The binder covers a surface of the bacterial toxin RelG where β-strands, neighboring loops and a helix bring hydrophobic and charged side chains together. It is a helical minibinder of 78 residues. All structures and outcomes here are computational predictions, and real binding may differ.

Target sequence: MSCYSVEIASEAAKKIKKFDRETQHLIFSYINRNLRNCPDPRASGKALTGPLRGLWRYRIGDYRLLAEIRDGEMLIIAVDVGHRSQVYSRRK

Starting design: DEAAELLELVRNAGDDEFVDALTNMALERGADFSDRTPEALEAYRLARRRLRRIRRRAKTGNRVLDLQIRYFDRQIAQ

This is the structural model for those sequences.
Amino acid sequence: MSCYSVEIASEAAKKIKKFDRETQHLIFSYINRNLRNCPDPRASGKALTGPLRGLWRYRIGDYRLLAEIRDGEMLIIAVDVGHRSQVYSRRK
Amino acid sequence: DEAAELLELVRNAGDDEFVDALTNMALERGADFSDRTPEALEAYRLARRRLRRIRRRAKTGNRVLDLQIRYFDRQIAQ
């Protein structure tokens, strides 16, 4: 039975540690329920294009998880996580 | 125009703002930087240089920066 494991890259782990405990639990709960041991890591995600080509995006409430999928290793690597951007983020 | 916005960011944004804005353009707005005018290619070269400088300063590996740099490498080389 093919099951994907999940690793969290150091930069993503650093960002997660800066969130409050409730947010950390939300993110880890999502990973454990939807990505860890899943047969199809792409089913709940969206393939990104352009400069993020090669990554997949997952929606976790107001947060976005970016991951790389390595099929040869049956491995999902969470490489980034962050709050979705605000439409008005370019003000001075 | 994606290339014009990119050039403006390269010229005016700080390192953190630049990376965040570029990621947002790709993640939320679907920017693919496919234009190949001389102006666009110059913007890609400047963005790649900026991203390489940011990566050099990072103490740990950063997969997102690596992918962004490789993407602009491809856009420039075509």
């Amino acid at each position: 039975m093919s099951c994907y494991s999940v690793e969290i890259a150091s930069e993503a782990a650093k960002k997660i540690k800066k969130f409050d405990r409730e947010t950390q639990h939300l993110i880890f709960s999502y990973i454990n329920r939807n990505l860890r041991n899943c047969p199809d890591p792409r089913a709940s995600g969206k393939a990104l294009t352009g400069p993020l080509r090669g990554l997949w995006r997952y929606r976790i409430g107001d947060y976005r998880l970016l991951a790389e999928i390595r099929d040869g290793e049956m491995l999902i690597i969470a490489v980034d996580v962050g709050h979705r951007s605000q439409v008005y983020s370019r003000r001075k | 125009d994606e290339a014009a916005e990119l050039l403006e960011l390269v010229r005016n944004a700080g390192d953190d703002e630049f990376v965040d804005a570029l990621t947002n353009m790709a993640l939320e707005r679907g920017a693919d930087f496919s234009d190949r005018t001389p102006e666009a290619l110059e913007a890609y070269r400047l963005a790649r240089r900026r991203l390489r400088r940011i990566r050099r300063r990072a103490k740990t590996g950063n997969r997102v920066l690596d992918l962004q740099i490789r993407y602009f490498d491809r856009q420039i080389a075509q």

Each variant is made from the best design so far and compared with it.

## Variant 1: L22E

Binder L22 lies in helix 2 and has no steady contact with the target. Its replacement with glutamate is strongly disfavored by the calculation, and the variant has no reliably predicted binding position. No lost contact accounts for this, but the leucine may support the binder's own helical packing, where a charge would be costly.

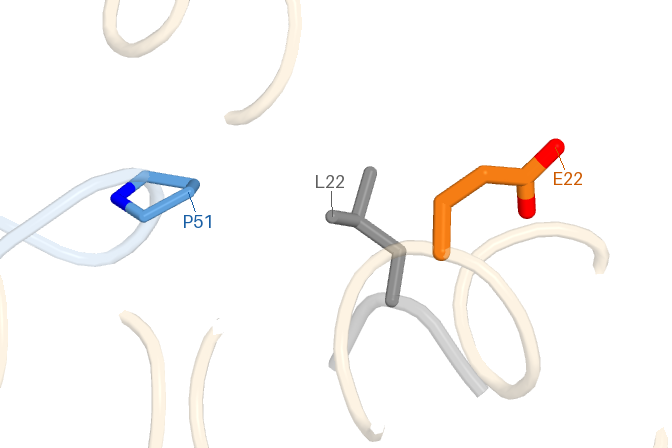
L22E overlaid on the earlier design's pose near target P51, with the old side chain in gray, the new one in orange and target residues in blue. These views use one predicted model apiece and draw its polar contacts as dashes; a bond that most other predictions lack is treated as absent in the text.

## Variant 2: L27W

Also in helix 2, binder L27 rests against target L48, R57, R64 and L66. With tryptophan here, the variant scores below the starting design. Of those partners, the new ring retains only R57. The site appears to suit a compact aliphatic side chain, and the rigid indole is probably too large to reach in among the target's leucines.

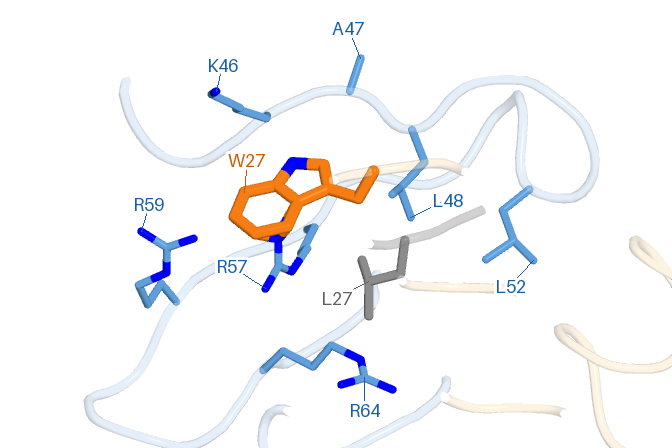
L27W with target residues including L48, L52, R57 and R64.

## Variant 3: N62K

Binder N62 sits in the loop before helix 4 and only grazes target E11. Lysine at this position is predicted to weaken binding. Despite its opposite charge, it forms no salt bridge with E11, and the binder shifts on the target. The backbone of binder G61 gains a hydrogen bond to E11 and binder F72 meets target P51, while binder V64 leaves target D80. The loop may accommodate a long, charged side chain poorly.

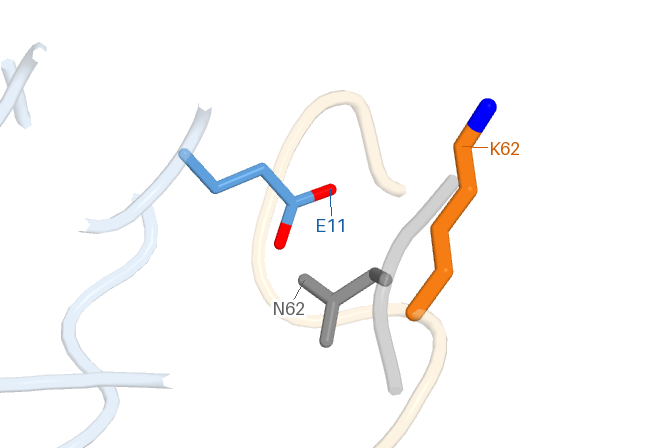
N62K beside target E11.

## Variant 4: A26Y

The methyl group of binder A26, in helix 2, lies against target P51 and L52. Tyrosine is favored by the calculation, and A26Y is carried forward in the new best design so far. The ring keeps both partners and likely covers more of them, as aromatic rings stack well on proline.

Contacts elsewhere may also contribute. Binder D20 gains a salt bridge with target K15, though it now lies near the like-charged target D80, and binder N24 hydrogen-bonds to target R64. Meanwhile, binder L27, E28 and F33 lose their contacts with target R57, R64 and P51, respectively.

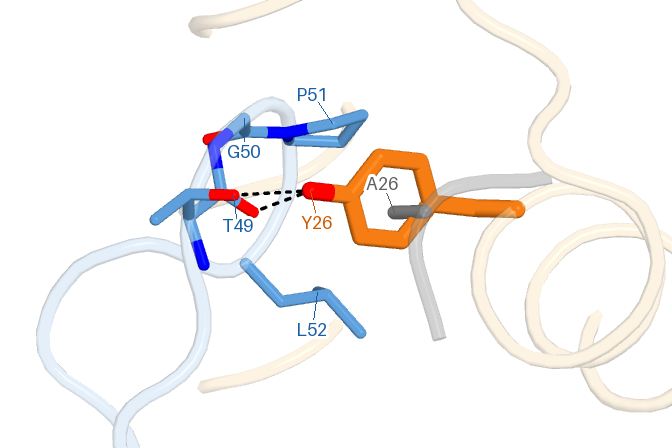
A26Y with target T49, G50, P51 and L52.

## Variant 5: D20E

Binder D20, in helix 2, pairs with target K15 and sits close to target D80. Lengthening it to glutamate leaves predicted binding essentially unchanged, so aspartate stays. The longer acid keeps K15 and adds a salt bridge with target R64 and a hydrogen bond to the backbone of target H83, but remains near D80. Binder E28 also pairs with target R59, while binder E17 loses target Y88. The added polar contacts may do little more than repay the cost of shedding water and ordering a longer side chain.

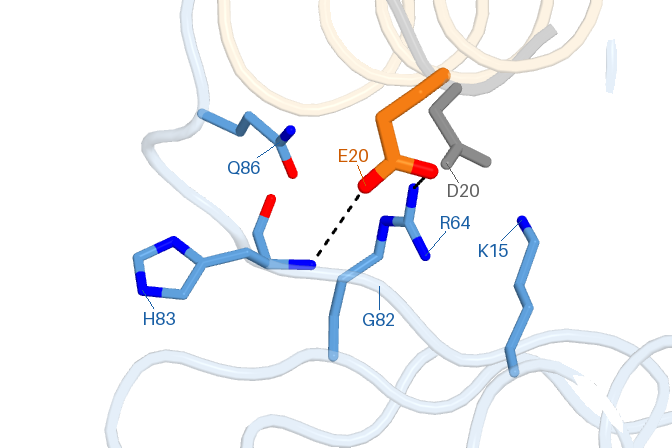
D20E with target residues including K15, R64 and H83.

## Variant 6: E28M

In the best design so far, binder E28 of helix 2 lies along target R84. The methionine variant scores far below that design. Methionine makes only marginal contact with R84, binder E8 loses its packing and salt bridge with target R90, and binder N24 loses its hydrogen bond to target R64. An acid probably suits this arginine-rich area better than a neutral, nonpolar side chain.

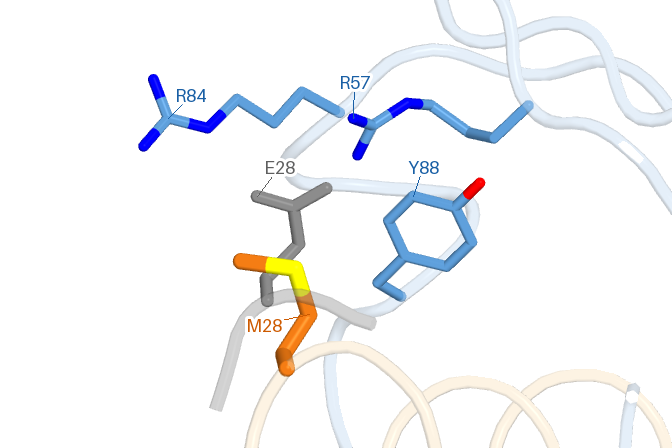
E28M with target R57, R84 and Y88.

## Variant 7: L27K

With Y26 beside it, binder L27 contacts target L48, L52, R64 and L66. Changing it to lysine is predicted to weaken binding severely, and the complex no longer has a dependable modelled arrangement. Lysine would put a positive charge among leucines and next to an arginine. Together with L27W, this suggests that the site selects for both hydrophobicity and shape.

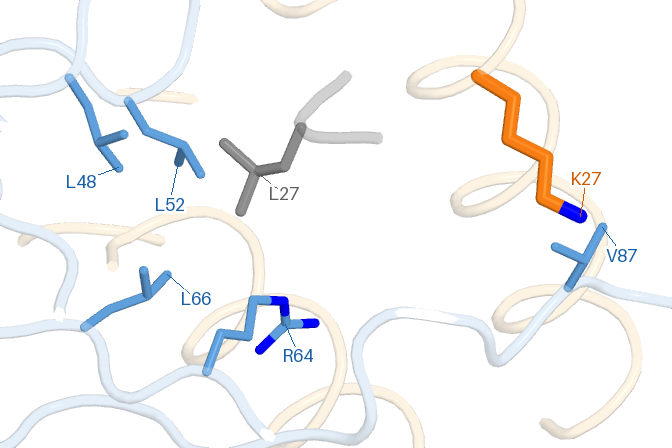
L27K overlaid on the earlier design's pose, with target residues including L48, L52, R64 and L66.

## Variant 8: E8Y

Binder E8, in helix 1, lies against target R90 and forms a salt bridge with it. The tyrosine variant scores about level with the best design so far and is not retained. Its ring packs against target Y88 instead of R90, and this aromatic contact plausibly offsets the lost charge pair.

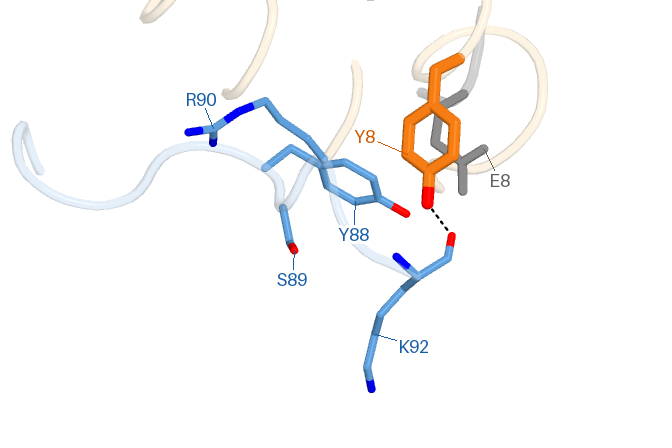
E8Y with target Y88, S89, R90 and K92.

## Variant 9: N24E

From helix 2, binder N24 hydrogen-bonds to target R64 and to the backbone of target Q86. Glutamate here is heavily disfavored by the calculation. It makes neither bond and lies against target Y88 in a displaced complex, where binder E8 loses target R90 and binder L9 loses Y88. Asparagine's short amide can both donate and accept hydrogen bonds, so a longer acid that only accepts them probably cannot reproduce its geometry.

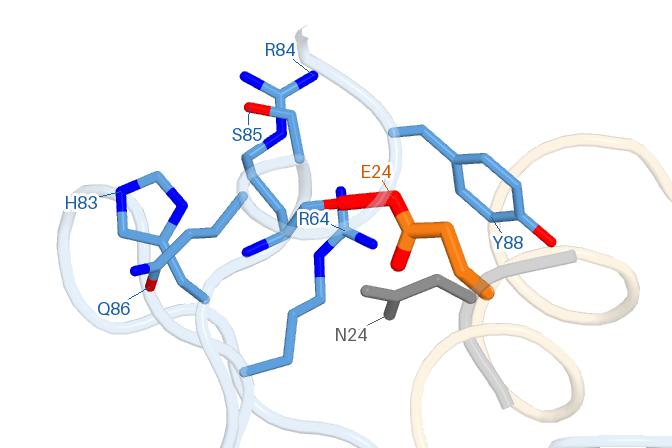
N24E with target residues including R64, Q86 and Y88.

## Variant 10: E8Q

This replacement turns binder E8, the salt-bridge partner of target R90, into an amide of similar size. A large loss of binding is predicted, with the binder's placement left uncertain. The missing charge is an incomplete explanation, because uncharged tyrosine is tolerated. Glutamine may offer neither the salt bridge nor a compensating aromatic contact.

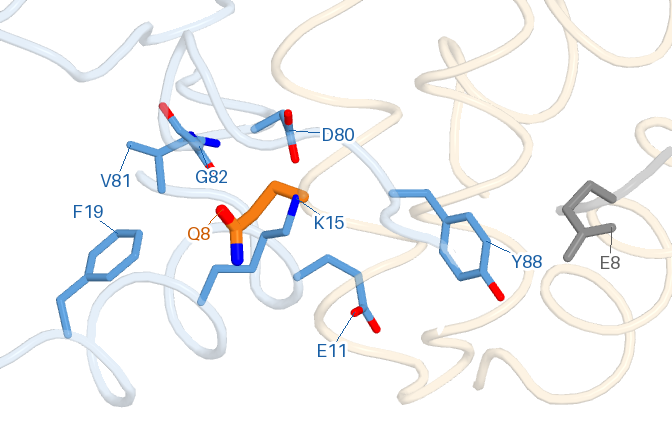
E8Q overlaid on the earlier design's pose, with target residues including E11, K15, F19 and Y88.

## Variant 11: N62K

Lysine is now tested in the design containing Y26, where binder N62 rests against target E11. The variant scores far below the best design so far and yields no trustworthy docked structure. The direction matches the earlier N62K result, with a larger penalty. A nearby acid on the target is evidently not enough to make lysine suitable in this loop.

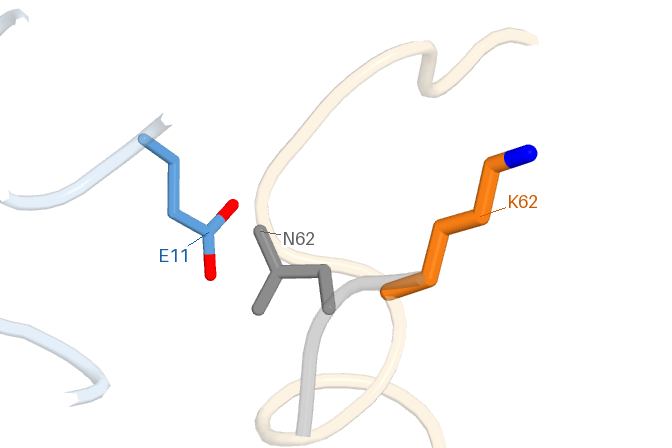
N62K in the Y26-containing design, beside target E11.

## Variant 12: Q68A

Binder Q68, in helix 4, makes only glancing contact with target P51 and L52. Trimming it to alanine is strongly disfavored by the calculation, which cannot place the binder with confidence. Such light contacts do not explain so large an effect.

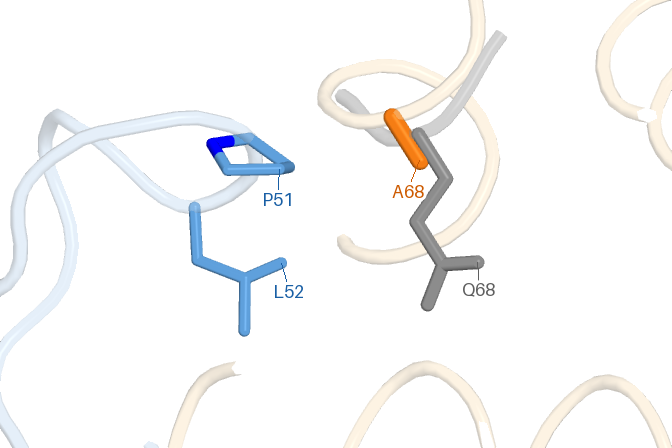
Q68A with target P51 and L52.

## Variant 13: Q68S

Here serine replaces the same binder glutamine at the edge of target P51 and L52. The change is predicted to strengthen binding, and Q68S joins A26Y in the best design so far. Serine only brushes L52, so no new contact explains the gain. Smaller size alone does not explain it either, given the alanine result. The position may prefer a polar group, with a short one fitting more easily than glutamine.

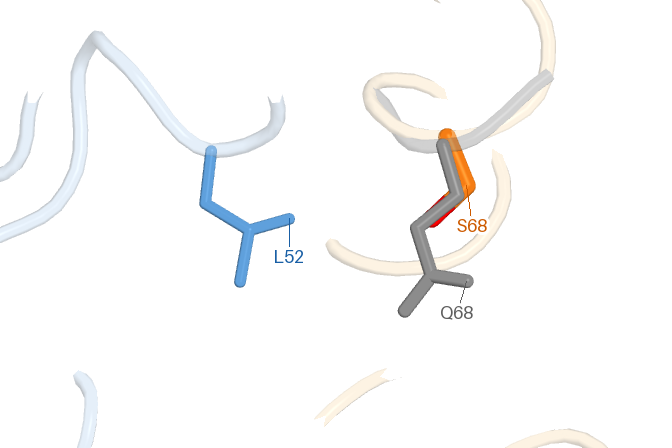
Q68S beside target L52.

## Variant 14: L67I

Binder L67, in helix 4, packs against target L52 and L55. Its isomer isoleucine scores far below the best design so far. Both partners remain in contact, and the only loss is between binder N12 and target R90, so the contacts leave the size of the drop unexplained. Isoleucine branches closer to the backbone, which may disturb the helix or its fit against the target's leucines.

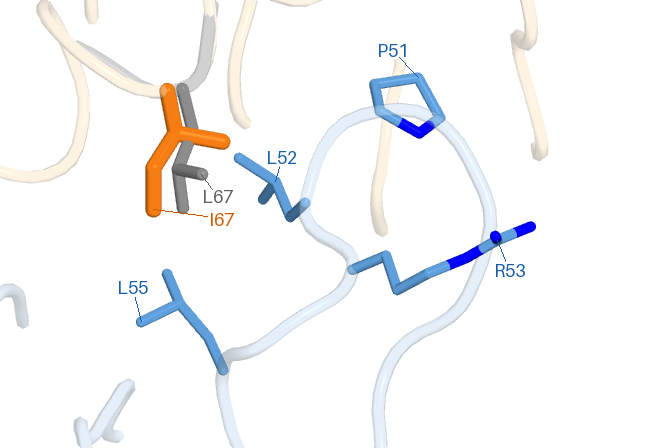
L67I with target P51, L52, R53 and L55.

## Variant 15: R29H

Binder R29 belongs to helix 2 but has no persistent partner on the target. The calculation neither favors nor disfavors histidine, and arginine is kept. Histidine likewise makes no lasting contact, consistent with a position that contributes little to the interface.

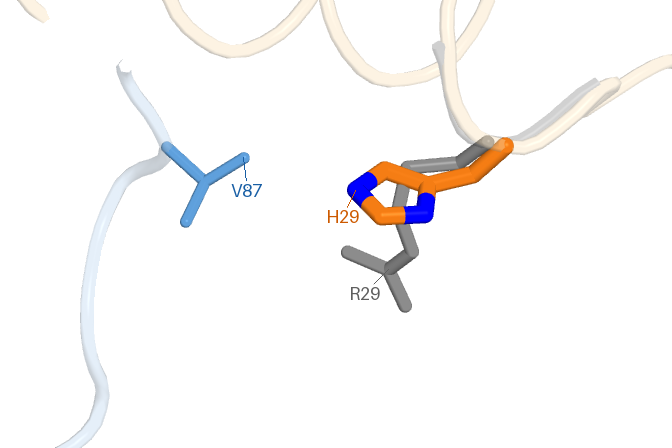
R29H near target V87.

## Variant 16: N62S

Binder N62, still resting against target E11, is shortened to serine. Predicted binding is about the same, and the replacement is not adopted. Serine has no steady target contact, but binder T60 gains a hydrogen bond to E11, while binder N12 loses target R90. Considered with the lysine variants, this suggests that the loop prefers a small, neutral polar residue and does not depend on this particular contact.

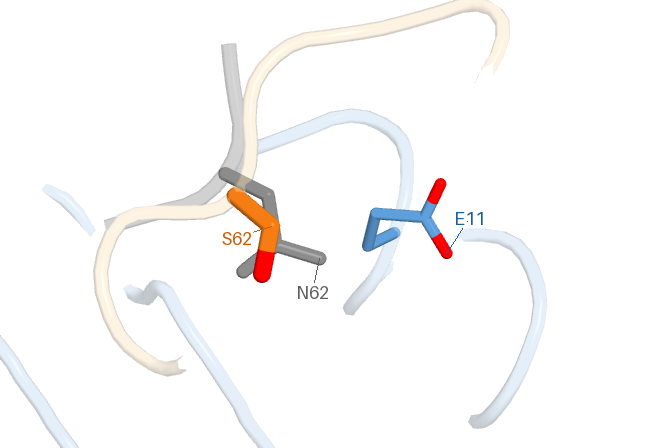
N62S beside target E11.

## Variant 17: L9I

In helix 1, binder L9 lies against target Y88. The isoleucine variant scores on a par with the best design so far, so leucine remains. Isoleucine keeps the Y88 contact, although binder N12 loses target R90. This site seems less sensitive to side-chain branching than binder position 67.

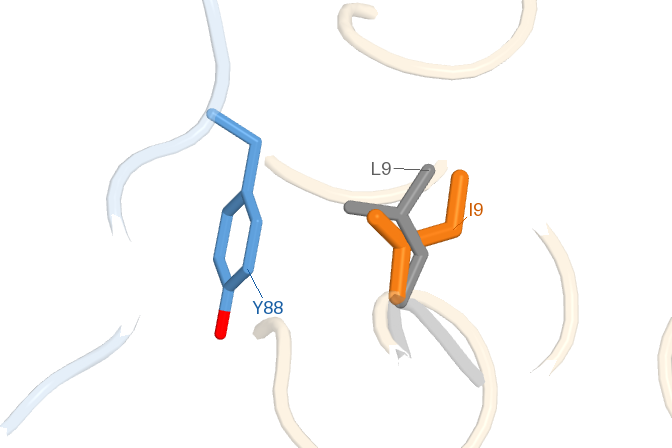
L9I beside target Y88.

## What the target wants from a binder

The best design overall carries A26Y+Q68S. It scores far above the starting design, and its interface is predicted with confidence.

Final design: DEAAELLELVRNAGDDEFVDALTNMYLERGADFSDRTPEALEAYRLARRRLRRIRRRAKTGNRVLDLSIRYFDRQIAQ

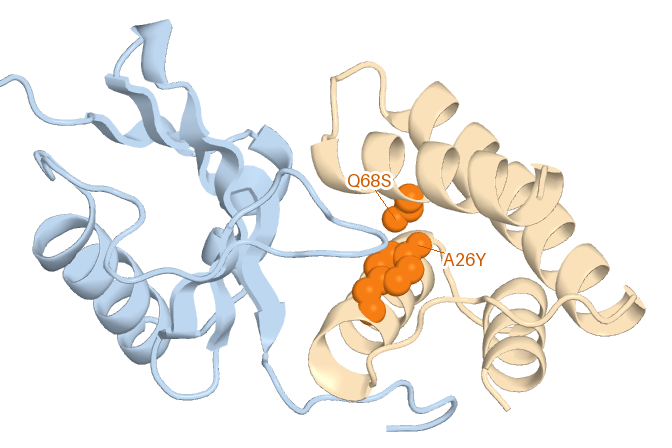
The final complex, with the target in pale blue, the binder in pale orange and the side chains that differ from the start as orange spheres.

The predictions favor close hydrophobic packing on the patch formed by target L48, P51, L52, L55 and L66. Tyrosine at binder position 26 covers P51 and L52, and leucine is preferred at binder positions 27 and 67. Beside this patch, binder position 68 does best with serine. Binder Y71 on target G50 and P51, and binder R63 against target E68 and V79, also form part of the modelled interface but are untested.

Around the patch, the predictions favor polar groups matched to the target's basic residues: asparagine at binder position 24 for target R64 and the Q86 backbone, glutamate at position 28 beside target R84, and either acid at position 20 for target K15. In binder helix 1, position 8 accepts glutamate facing target R90 or tyrosine facing target Y88, and position 9 accepts leucine or isoleucine. Binder position 62 takes asparagine or serine.

On the binder, the calculation disfavors tryptophan or lysine at 27, isoleucine at 67, glutamate at 22 or 24, methionine at 28, lysine at 62, glutamine at 8 and alanine at 68. Several of these changes look conservative or lie at positions with little target contact, so neither chemical similarity nor a lack of contacts ensures that predicted binding is preserved.